# Fitting a nanobody to a YhcH/YjgK/YiaL family protein

On this YhcH/YjgK/YiaL family protein from Paenibacillus, a nanobody covers a patch made of a short helix, nearby loops and parts of several strands.

The target sequence: MMLGWLADASGRTEYAGIEEALAALKSLAADDWPEGKTVIDGDRLYATVMKATGKLADGLPAEAHERYIDVHLLLEGEETIGWSPRREPIPLVKPYDEETDYLLAAPASDEVMLQLSPGMFAAFYPWDLHRPGLGEGGALRKAVVKLRIDN

The starting nanobody: QVQLQESGGGSVQAGGSLTLSCAASGYTFSDLVFGWFRQAPGKENEGVAAILVKYNYPTYADSVKGRFTISRDNAKDTVYLRMNSLKPEDTAIYYCASARLRGGFLNILEYWGQGTQVTVSS

Backbone model:
């Protein structure tokens, strides 16, 4: 898991594994954040920009992916993302499904709350359980970049 | 397009019960996530209950735990909110909301109903 500011991310070696995802976010910024899915490189690299008028609930499960790195960028509003390490035994709600590239797990008791401000990103690898869309507040706008992990 | 139709709102006295319904169309019901929200005058929109339909996985706000029950009826493509032991502070417009079950956006709602009034008198 990585945290940072998009504006400060250029040339930093600690972000080496996600440089393409960060470049995609900067390209979307130059296009004024087009809503919906933007394909950058087929199914290897794409982004989705969405507005939300509300948040569903604080009790929904965490998710993890196996084929993609998720990079979440907050554009407007407030978002808290719950993070925990993927450790056995995983309290599965939904086992991993190759077609959707996610599993769902009950929230971990040792979950860490990541509070994002507009312009902050959080990157999640397959060993990261994450629960987006937590916390108080209503409307938000965010981008999620999917970067496929090469074998 | 997912379309949501709410029903079951009305007026009751404190301690009473109501059941709200949310019928869905335009997408596979089992692949939806549903939420019930409420907004009282001068208050922020509050998530009350939610359900992952496919896994029958419900969750509740602390303010309604033990009093409210969210459930699904896969045969009618409908989600219910059974509200028991109602209090005056439960007075609000209640909204059904939904999203497609997909990773990365699980808690970000896509579709909203128009709302139904619930009034709980002392």
């Amino acid at each position: 898991m990585m945290l940072g500011w998009l504006a400060d991310a250029s040339g930093r070696t600690e972000y080496a594994g996600i440089e393409e995802a960060l470049a995609a976010l900067k390209s979307l910024a130059a296009d004024d954040w087009p809503e919906g899915k933007t394909v950058i490189d087929g199914d290897r690299l794409y982004a989705t920009v969405m507005k939300a008028t509300g948040k569903l609930a604080d009790g929904l499960p965490a998710e993890a992916h196996e084929r993609y790195i998720d990079v979440h960028l907050l554009l407007e509003g407030e978002e808290t993302i719950g993070w925990s390490p993927r450790r056995e035994p995983i309290p599965l709600v939904k086992p991993y499904d190759e077609e959707t590239d996610y599993l769902l797990a009950a929230p971990a008791s040792d979950e860490v709350m990541l509070q994002l401000s507009p312009g902050m990103f959080a990157a999640f690898y397959p060993w990261d359980l994450h629960r987006p869309g937590l916390g108080e507040g209503g409307a938000l706008r965010k981008a999620v970049v999917k970067l496929r992990i090469d074998n | 397009q997912v379309q949501l139709q709410e029903s079951g709102g009305g007026s009751v006295q404190a301690g009473g019960s109501l059941t709200l319904s949310c019928a869905a169309s335009g997408y596979t019901f089992s692949d939806l996530v549903f939420g019930w929200f409420r907004q009282a005058p001068g208050k922020e929109n509050e998530g009350v209950a939610a359900i992952l339909v496919k896994y029958n996985y419900p969750t509740y706000a602390d303010s309604v735990k033990g009093r409210f029950t969210i459930s699904r009826d896969n045969a009618k493509d409908t989600v219910y909110l059974r509200m028991n032991s109602l209090k005056p502070e439960d007075t609000a417009i209640y909204y059904c909301a939904s999203a497609r079950l997909r990773g990365g956006f699980l808690n970000i709602l896509e579709y909203w109903g128009q709302g139904t009034q619930v009034t709980v008198s002392s």

All structures and outcomes here are computed predictions, with no experimental check.

At the outset, the binder's Val33, Phe37 and Leu109 gather around Leu56 in the target's helix. The binder's second binding loop, CDR2, covers target Leu60, Pro61 and Val93, while its third, CDR3, reaches across the strands. Each step makes substitutions in the parent sequence, meaning the best design so far. Numbering is sequential along each chain, with no antibody scheme.

## CDR3 near the target's Tyr102

With the starting sequence as the baseline, A99S and L101Y in CDR3 lower predicted affinity. Binder position 99 makes no lasting contact either way. Tyr101 rests against target Tyr102, which leucine only grazed, but binder Asn107 loses hydrogen bonds to the backbone of target Leu56 and Gly133, possibly outweighing that gain.

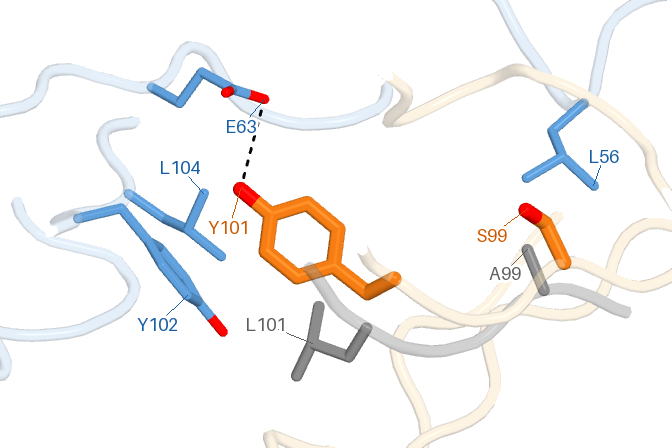
L101Y and A99S near target Leu56, Glu63, Tyr102 and Leu104, with old side chains gray, new ones orange and target residues blue. The close-ups each come from a single predicted structure, whose polar contacts are dashed; the text goes by what most predictions agree on, which may be fewer bonds.

The next step brings L101G and G103L to CDR3, and the outcome is a steep decline in predicted binding. Both original residues lightly brush target Tyr102. The variant cannot be placed reliably, so contacts offer no explanation, though moving a flexible glycine may change how the loop bends.

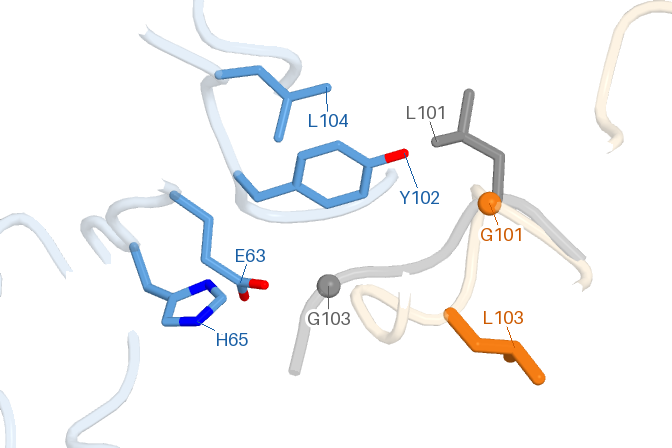
G103L and L101G laid onto the parent's pose, beside target Glu63, His65, Tyr102 and Leu104.

A binder carrying R102G and G103S is predicted to underperform the parent sequence. These CDR3 positions make only faint contact before and after. Despite a new salt bridge from binder Lys54 to target Asp97, backbone hydrogen bonds from binder Gly104 to target Glu63 and binder Asn107 to target Leu56 disappear, suggesting a less settled loop.

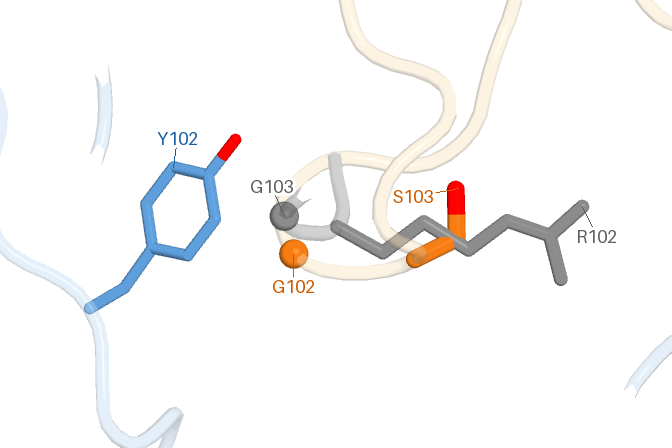
G103S and R102G near target Tyr102, with the old binder laid onto the new pose.

For G103H with I108F, both in CDR3, the computed verdict is beneficial. Where glycine hardly reached the target, His103 hydrogen-bonds to target His65, Lys146 and the backbone of Thr100, and lies against Tyr102. Binder Phe108 keeps isoleucine's contacts with target Ala52, Leu140 and Lys142 and adds Gly133, though binder Trp112 loses its hydrogen bond to target Thr53.

A polar ring plausibly suits the first site and a larger hydrophobic ring the second, but their contributions cannot be separated. Both enter the parent sequence.

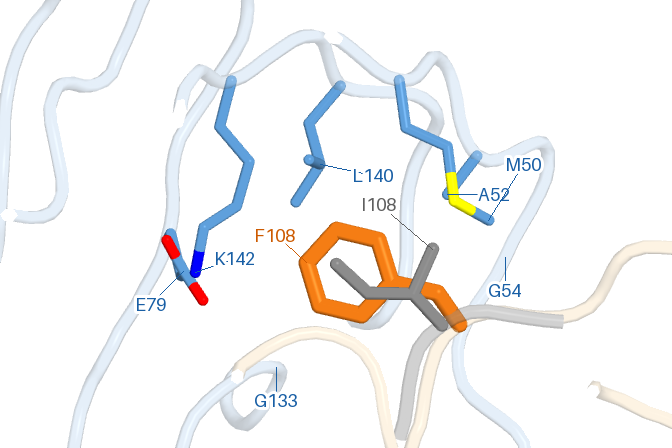
I108F among target Met50, Ala52, Gly133, Leu140 and Lys142.

Against this new baseline, L101K and E110K in CDR3 sharply lower expected affinity. In the parent, Leu101 touches target Tyr102 and Glu110 touches target Met50. No dependable arrangement emerges for the variant, so blaming the added positive charge is only a guess.

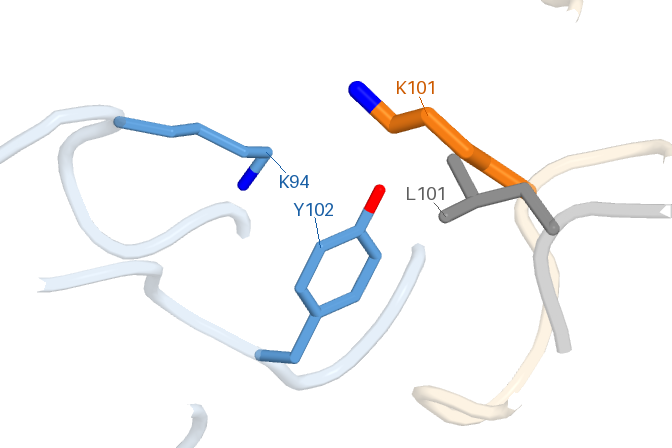
L101K beside target Lys94 and Tyr102.

## Around the target's Leu60, Pro61 and Met50

Pairing G35D in CDR1 with L106Y in CDR3 produces a large decline in modelled binding. Leu106 lay against target Leu60 and Pro61, whereas tyrosine hydrogen-bonds to the Pro61 backbone and meets target Leu104. The binder shifts, and its Val33 leaves target Leu56. Asp35 puts a charge near that hydrophobic leucine, which may be costly, as may the tyrosine's bulk.

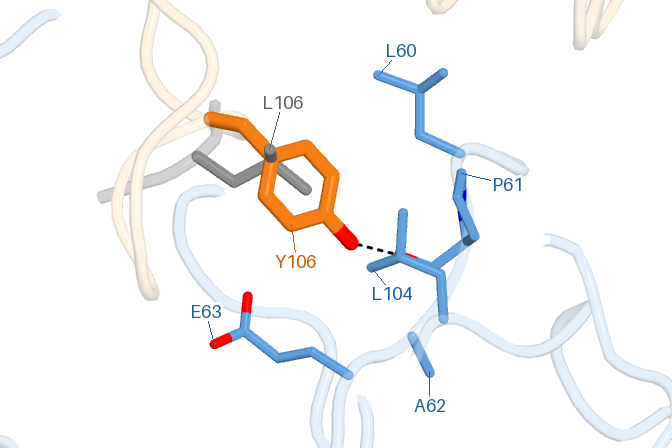
L106Y with target Leu60, Pro61, Glu63 and Leu104.

Carrying R102S and L106G in CDR3, the binder is predicted to fall far short of its parent. Serine gives up arginine's contact with target Met50 and its backbone hydrogen bond to target Tyr102. Glycine has no side chain to cover target Leu60 and Pro61, and binder His103 loses its bond to target His65. The smaller residues probably leave the loop poorly supported.

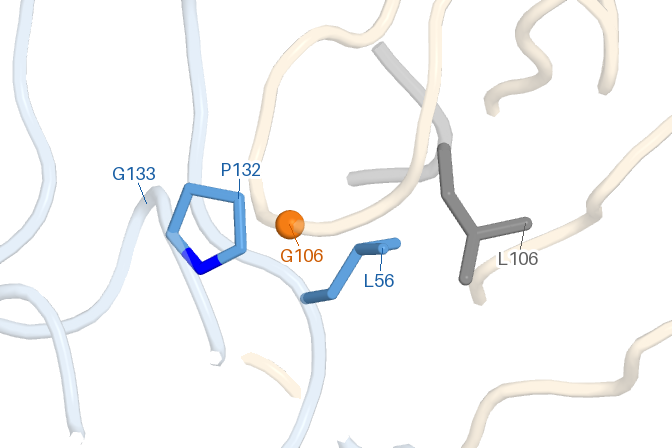
L106G near target Leu56, Pro132 and Gly133, with the old binder laid onto the new pose.

The prediction for K54A in CDR2 with R102S in CDR3 is detrimental. Binder Lys54 only skimmed target Thr100, and neither new residue holds a contact. Binder His103 again loses its bond to target His65. This recurring loss hints that Arg102 helps position its neighbor, although R102S is not tested alone.

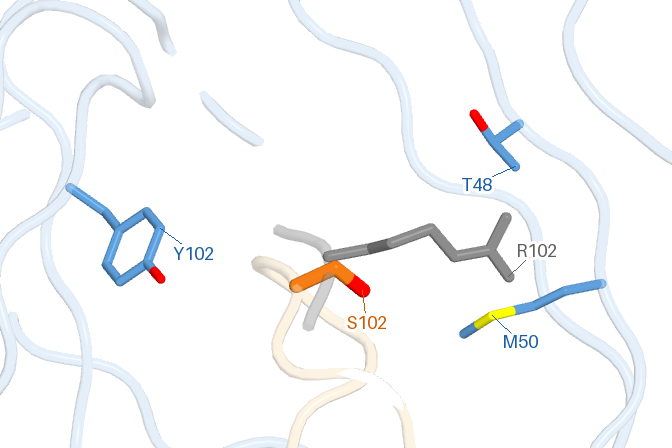
R102S beside target Thr48, Met50 and Tyr102.

## CDR2 and CDR3 on either side of the helix

Relative to the parent sequence, T59Y in CDR2 and F108Y in CDR3 reduce predicted affinity. Tyr59 keeps threonine's contact with target Gly59 and adds Ala57, while Tyr108 gains hydrogen bonds to target Glu79 and Lys142. These gains do not explain the result. One possibility is that burying a hydroxyl costs more in lost hydration than its new bonds repay.

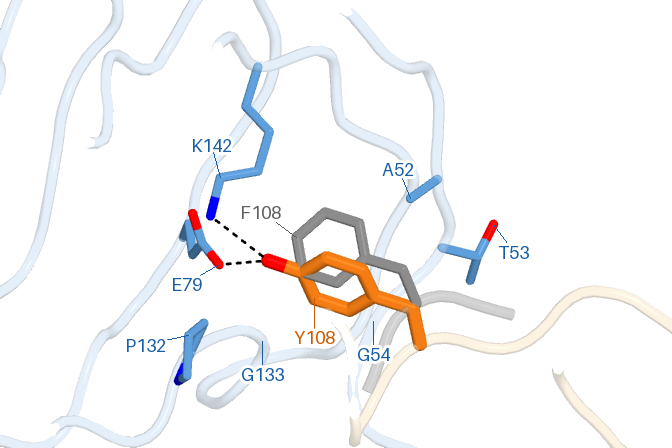
F108Y among target Ala52, Glu79, Pro132, Gly133 and Lys142.

CDR3 next receives L101Y and N107D, and the outcome for predicted binding is an improvement. The binder settles into a different position. Tyr101 lies against target Leu60 and Leu104, where leucine had met Tyr102. Asp107 has no stable contact, giving up asparagine's hydrogen bonds to the backbone of target Leu56, Ala57 and Gly133. Binder His103 leaves target His65, but binder Phe37, Tyr55 and Tyr57 gain contacts with target Lys55, Val93 and Ala106, respectively.

The new packing appears to compensate for the lost hydrogen bonds. L101Y was also part of the first step's setback, so its value may depend on the surrounding sequence. Both substitutions are carried forward.

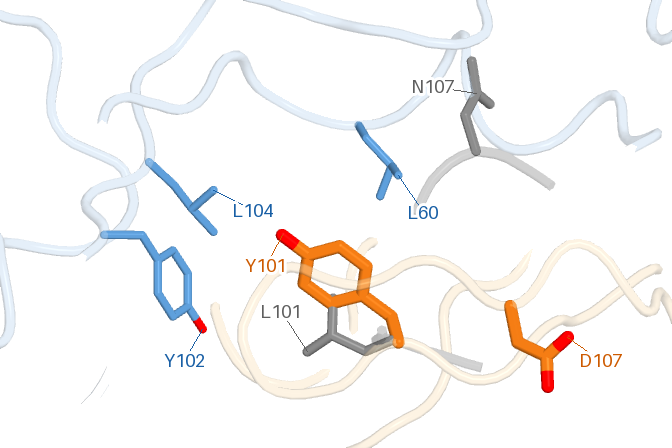
N107D and L101Y near target Leu60, Tyr102 and Leu104, with the old binder laid onto the new pose.

## CDR1 and the target's Leu56

With V33I in CDR1 and A99S in CDR3, the binder is expected to trail the updated parent by a wide margin. Val33 nestles against target Leu56 and Leu60, and Ala99 just reaches Leu56. The variant's placement is too uncertain to interpret, though this spot may have little room for larger side chains.

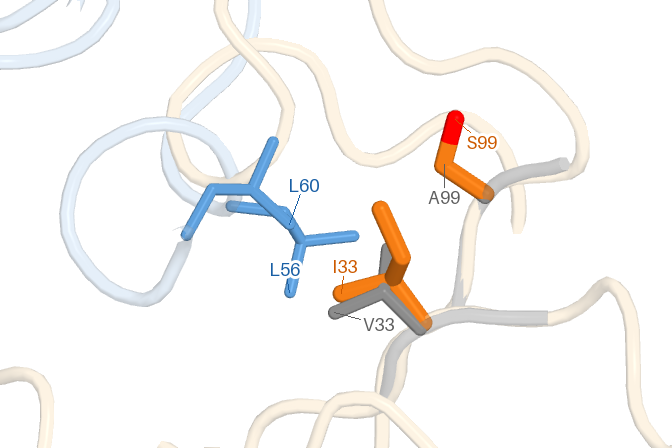
V33I and A99S laid onto the parent's pose, beside target Leu56 and Leu60.

For the CDR1 pair L32S and V33I, the computed verdict is strongly detrimental. Position 32 has no persistent target contact in either form, while Ile33 keeps target Leu60 but loses Leu56. The binder moves, drawing its Leu52 and Tyr101 off target Leu60. Two large setbacks now share V33I, which casts suspicion on isoleucine without isolating it.

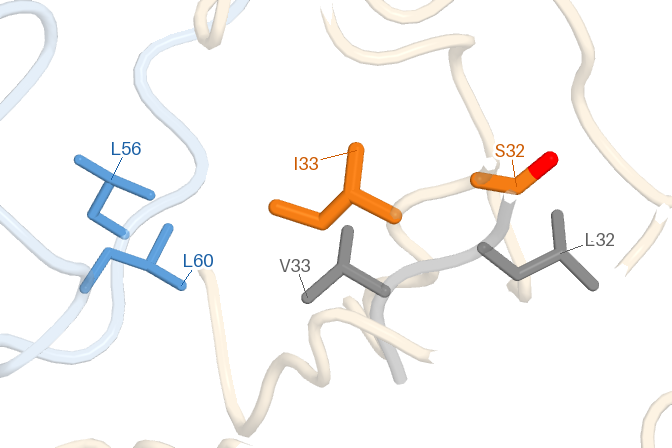
V33I and L32S with target Leu56 and Leu60.

## Binder position 108 and the target's Ala52

Taking the parent as the baseline, F105L and F108L in CDR3 lower modelled affinity. Phe105 only grazed target Met50, and its replacement holds no contact. Phe108 lay over target Ala52 and Thr53, whereas leucine meets Met50, Lys51 and Ala52. Binder Gly104 also loses its backbone hydrogen bond to target Tyr102, so one or both rings may help shape the loop.

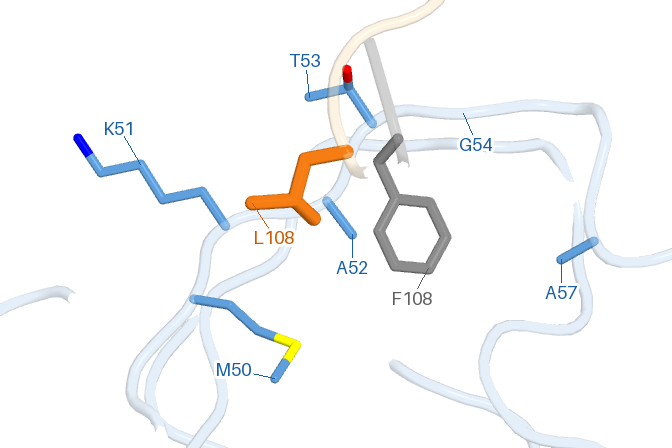
F108L beside target Met50, Lys51, Ala52 and Thr53.

Another step combines G35E in CDR1 with F108L, and predicted binding declines steeply. Glu35 reaches the backbone of target Ala57, where glycine merely bordered Leu56, and Leu108 touches target Ala52 and Leu56. The binder shifts, losing CDR1 and CDR2 contacts and bringing its Glu44 near the similarly charged target Glu136. As with G35D, an acidic side chain seems hard to accommodate beside the helix.

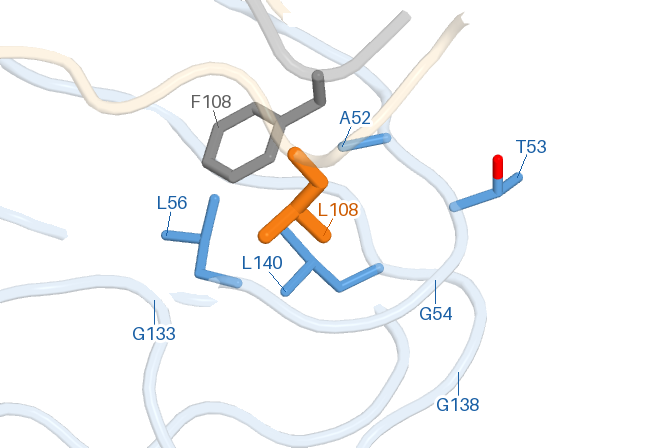
F108L among target Ala52, Thr53, Leu56 and Leu140.

A binder bearing F34R in CDR1 and F108N in CDR3 is predicted to do far worse than its parent. Arg34 loses phenylalanine's slight contact with target Leu56. Asn108 trades contact with target Ala52 and Thr53 for a backbone hydrogen bond with Lys51, and the repositioned binder's Leu52 leaves target Leu60. Losing the ring at 108 may matter, or arginine may disturb the nanobody's own packing.

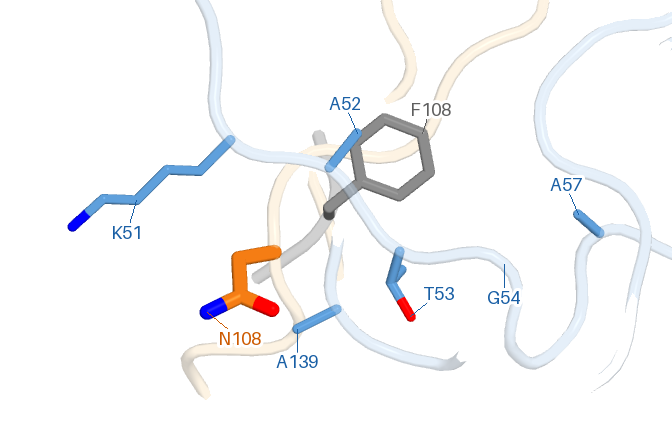
F108N beside target Lys51, Ala52 and Thr53.

## CDR2 and the target's Pro61

For Y57I in CDR2 with S98G in CDR3, the predicted effect is severely detrimental. The parent's Tyr57 spans target Pro61, Val93 and Ala106, while its Ser98 sits at the edge of target Leu56. The variant yields no trustworthy placement. Isoleucine may fail to cover the ring's footprint, or glycine may loosen the base of CDR3.

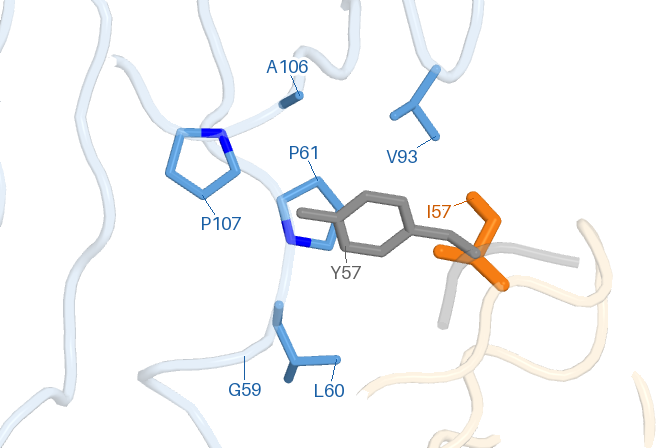
Y57I among target Gly59, Pro61, Val93 and Ala106.

## The whole interface

The best design carries L101Y, G103H, N107D and I108F. It is predicted to bind far better than the starting nanobody, and its interface is modelled with confidence.

Its sequence: QVQLQESGGGSVQAGGSLTLSCAASGYTFSDLVFGWFRQAPGKENEGVAAILVKYNYPTYADSVKGRFTISRDNAKDTVYLRMNSLKPEDTAIYYCASARYRHGFLDFLEYWGQGTQVTVSS

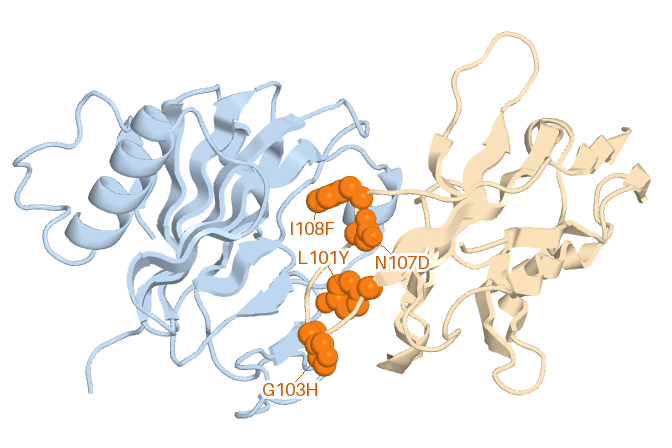
The final complex, with the target pale blue, the binder pale orange and side chains that differ from the start as orange spheres.

The predictions favor hydrophobic cover for target Leu56 and Leu60, supplied by binder Val33, Phe37, Leu52, Tyr101 and Leu106. They also favor broad aromatic side chains at binder positions 55 and 57, around target Val93, and phenylalanine at 108 against target Ala52 and Thr53. Polar contacts complete the fit: binder His103 meets target Thr100, the backbone of binder Gly104 bonds to target Tyr102, and binder Glu110 bonds to the backbone of target Lys55 and Leu56.

Because substitutions come in pairs, the cautions are inferences. The predictions disfavor designs with an acid at binder position 35, isoleucine at 33 or 57, lysines at 101 and 110, a small residue replacing Arg102, or any tested replacement for Leu106 or Phe108. Extra hydrogen bonds are no guarantee of progress here, and the favored designs keep closely fitting nonpolar side chains around the target's helix and the loop that follows it.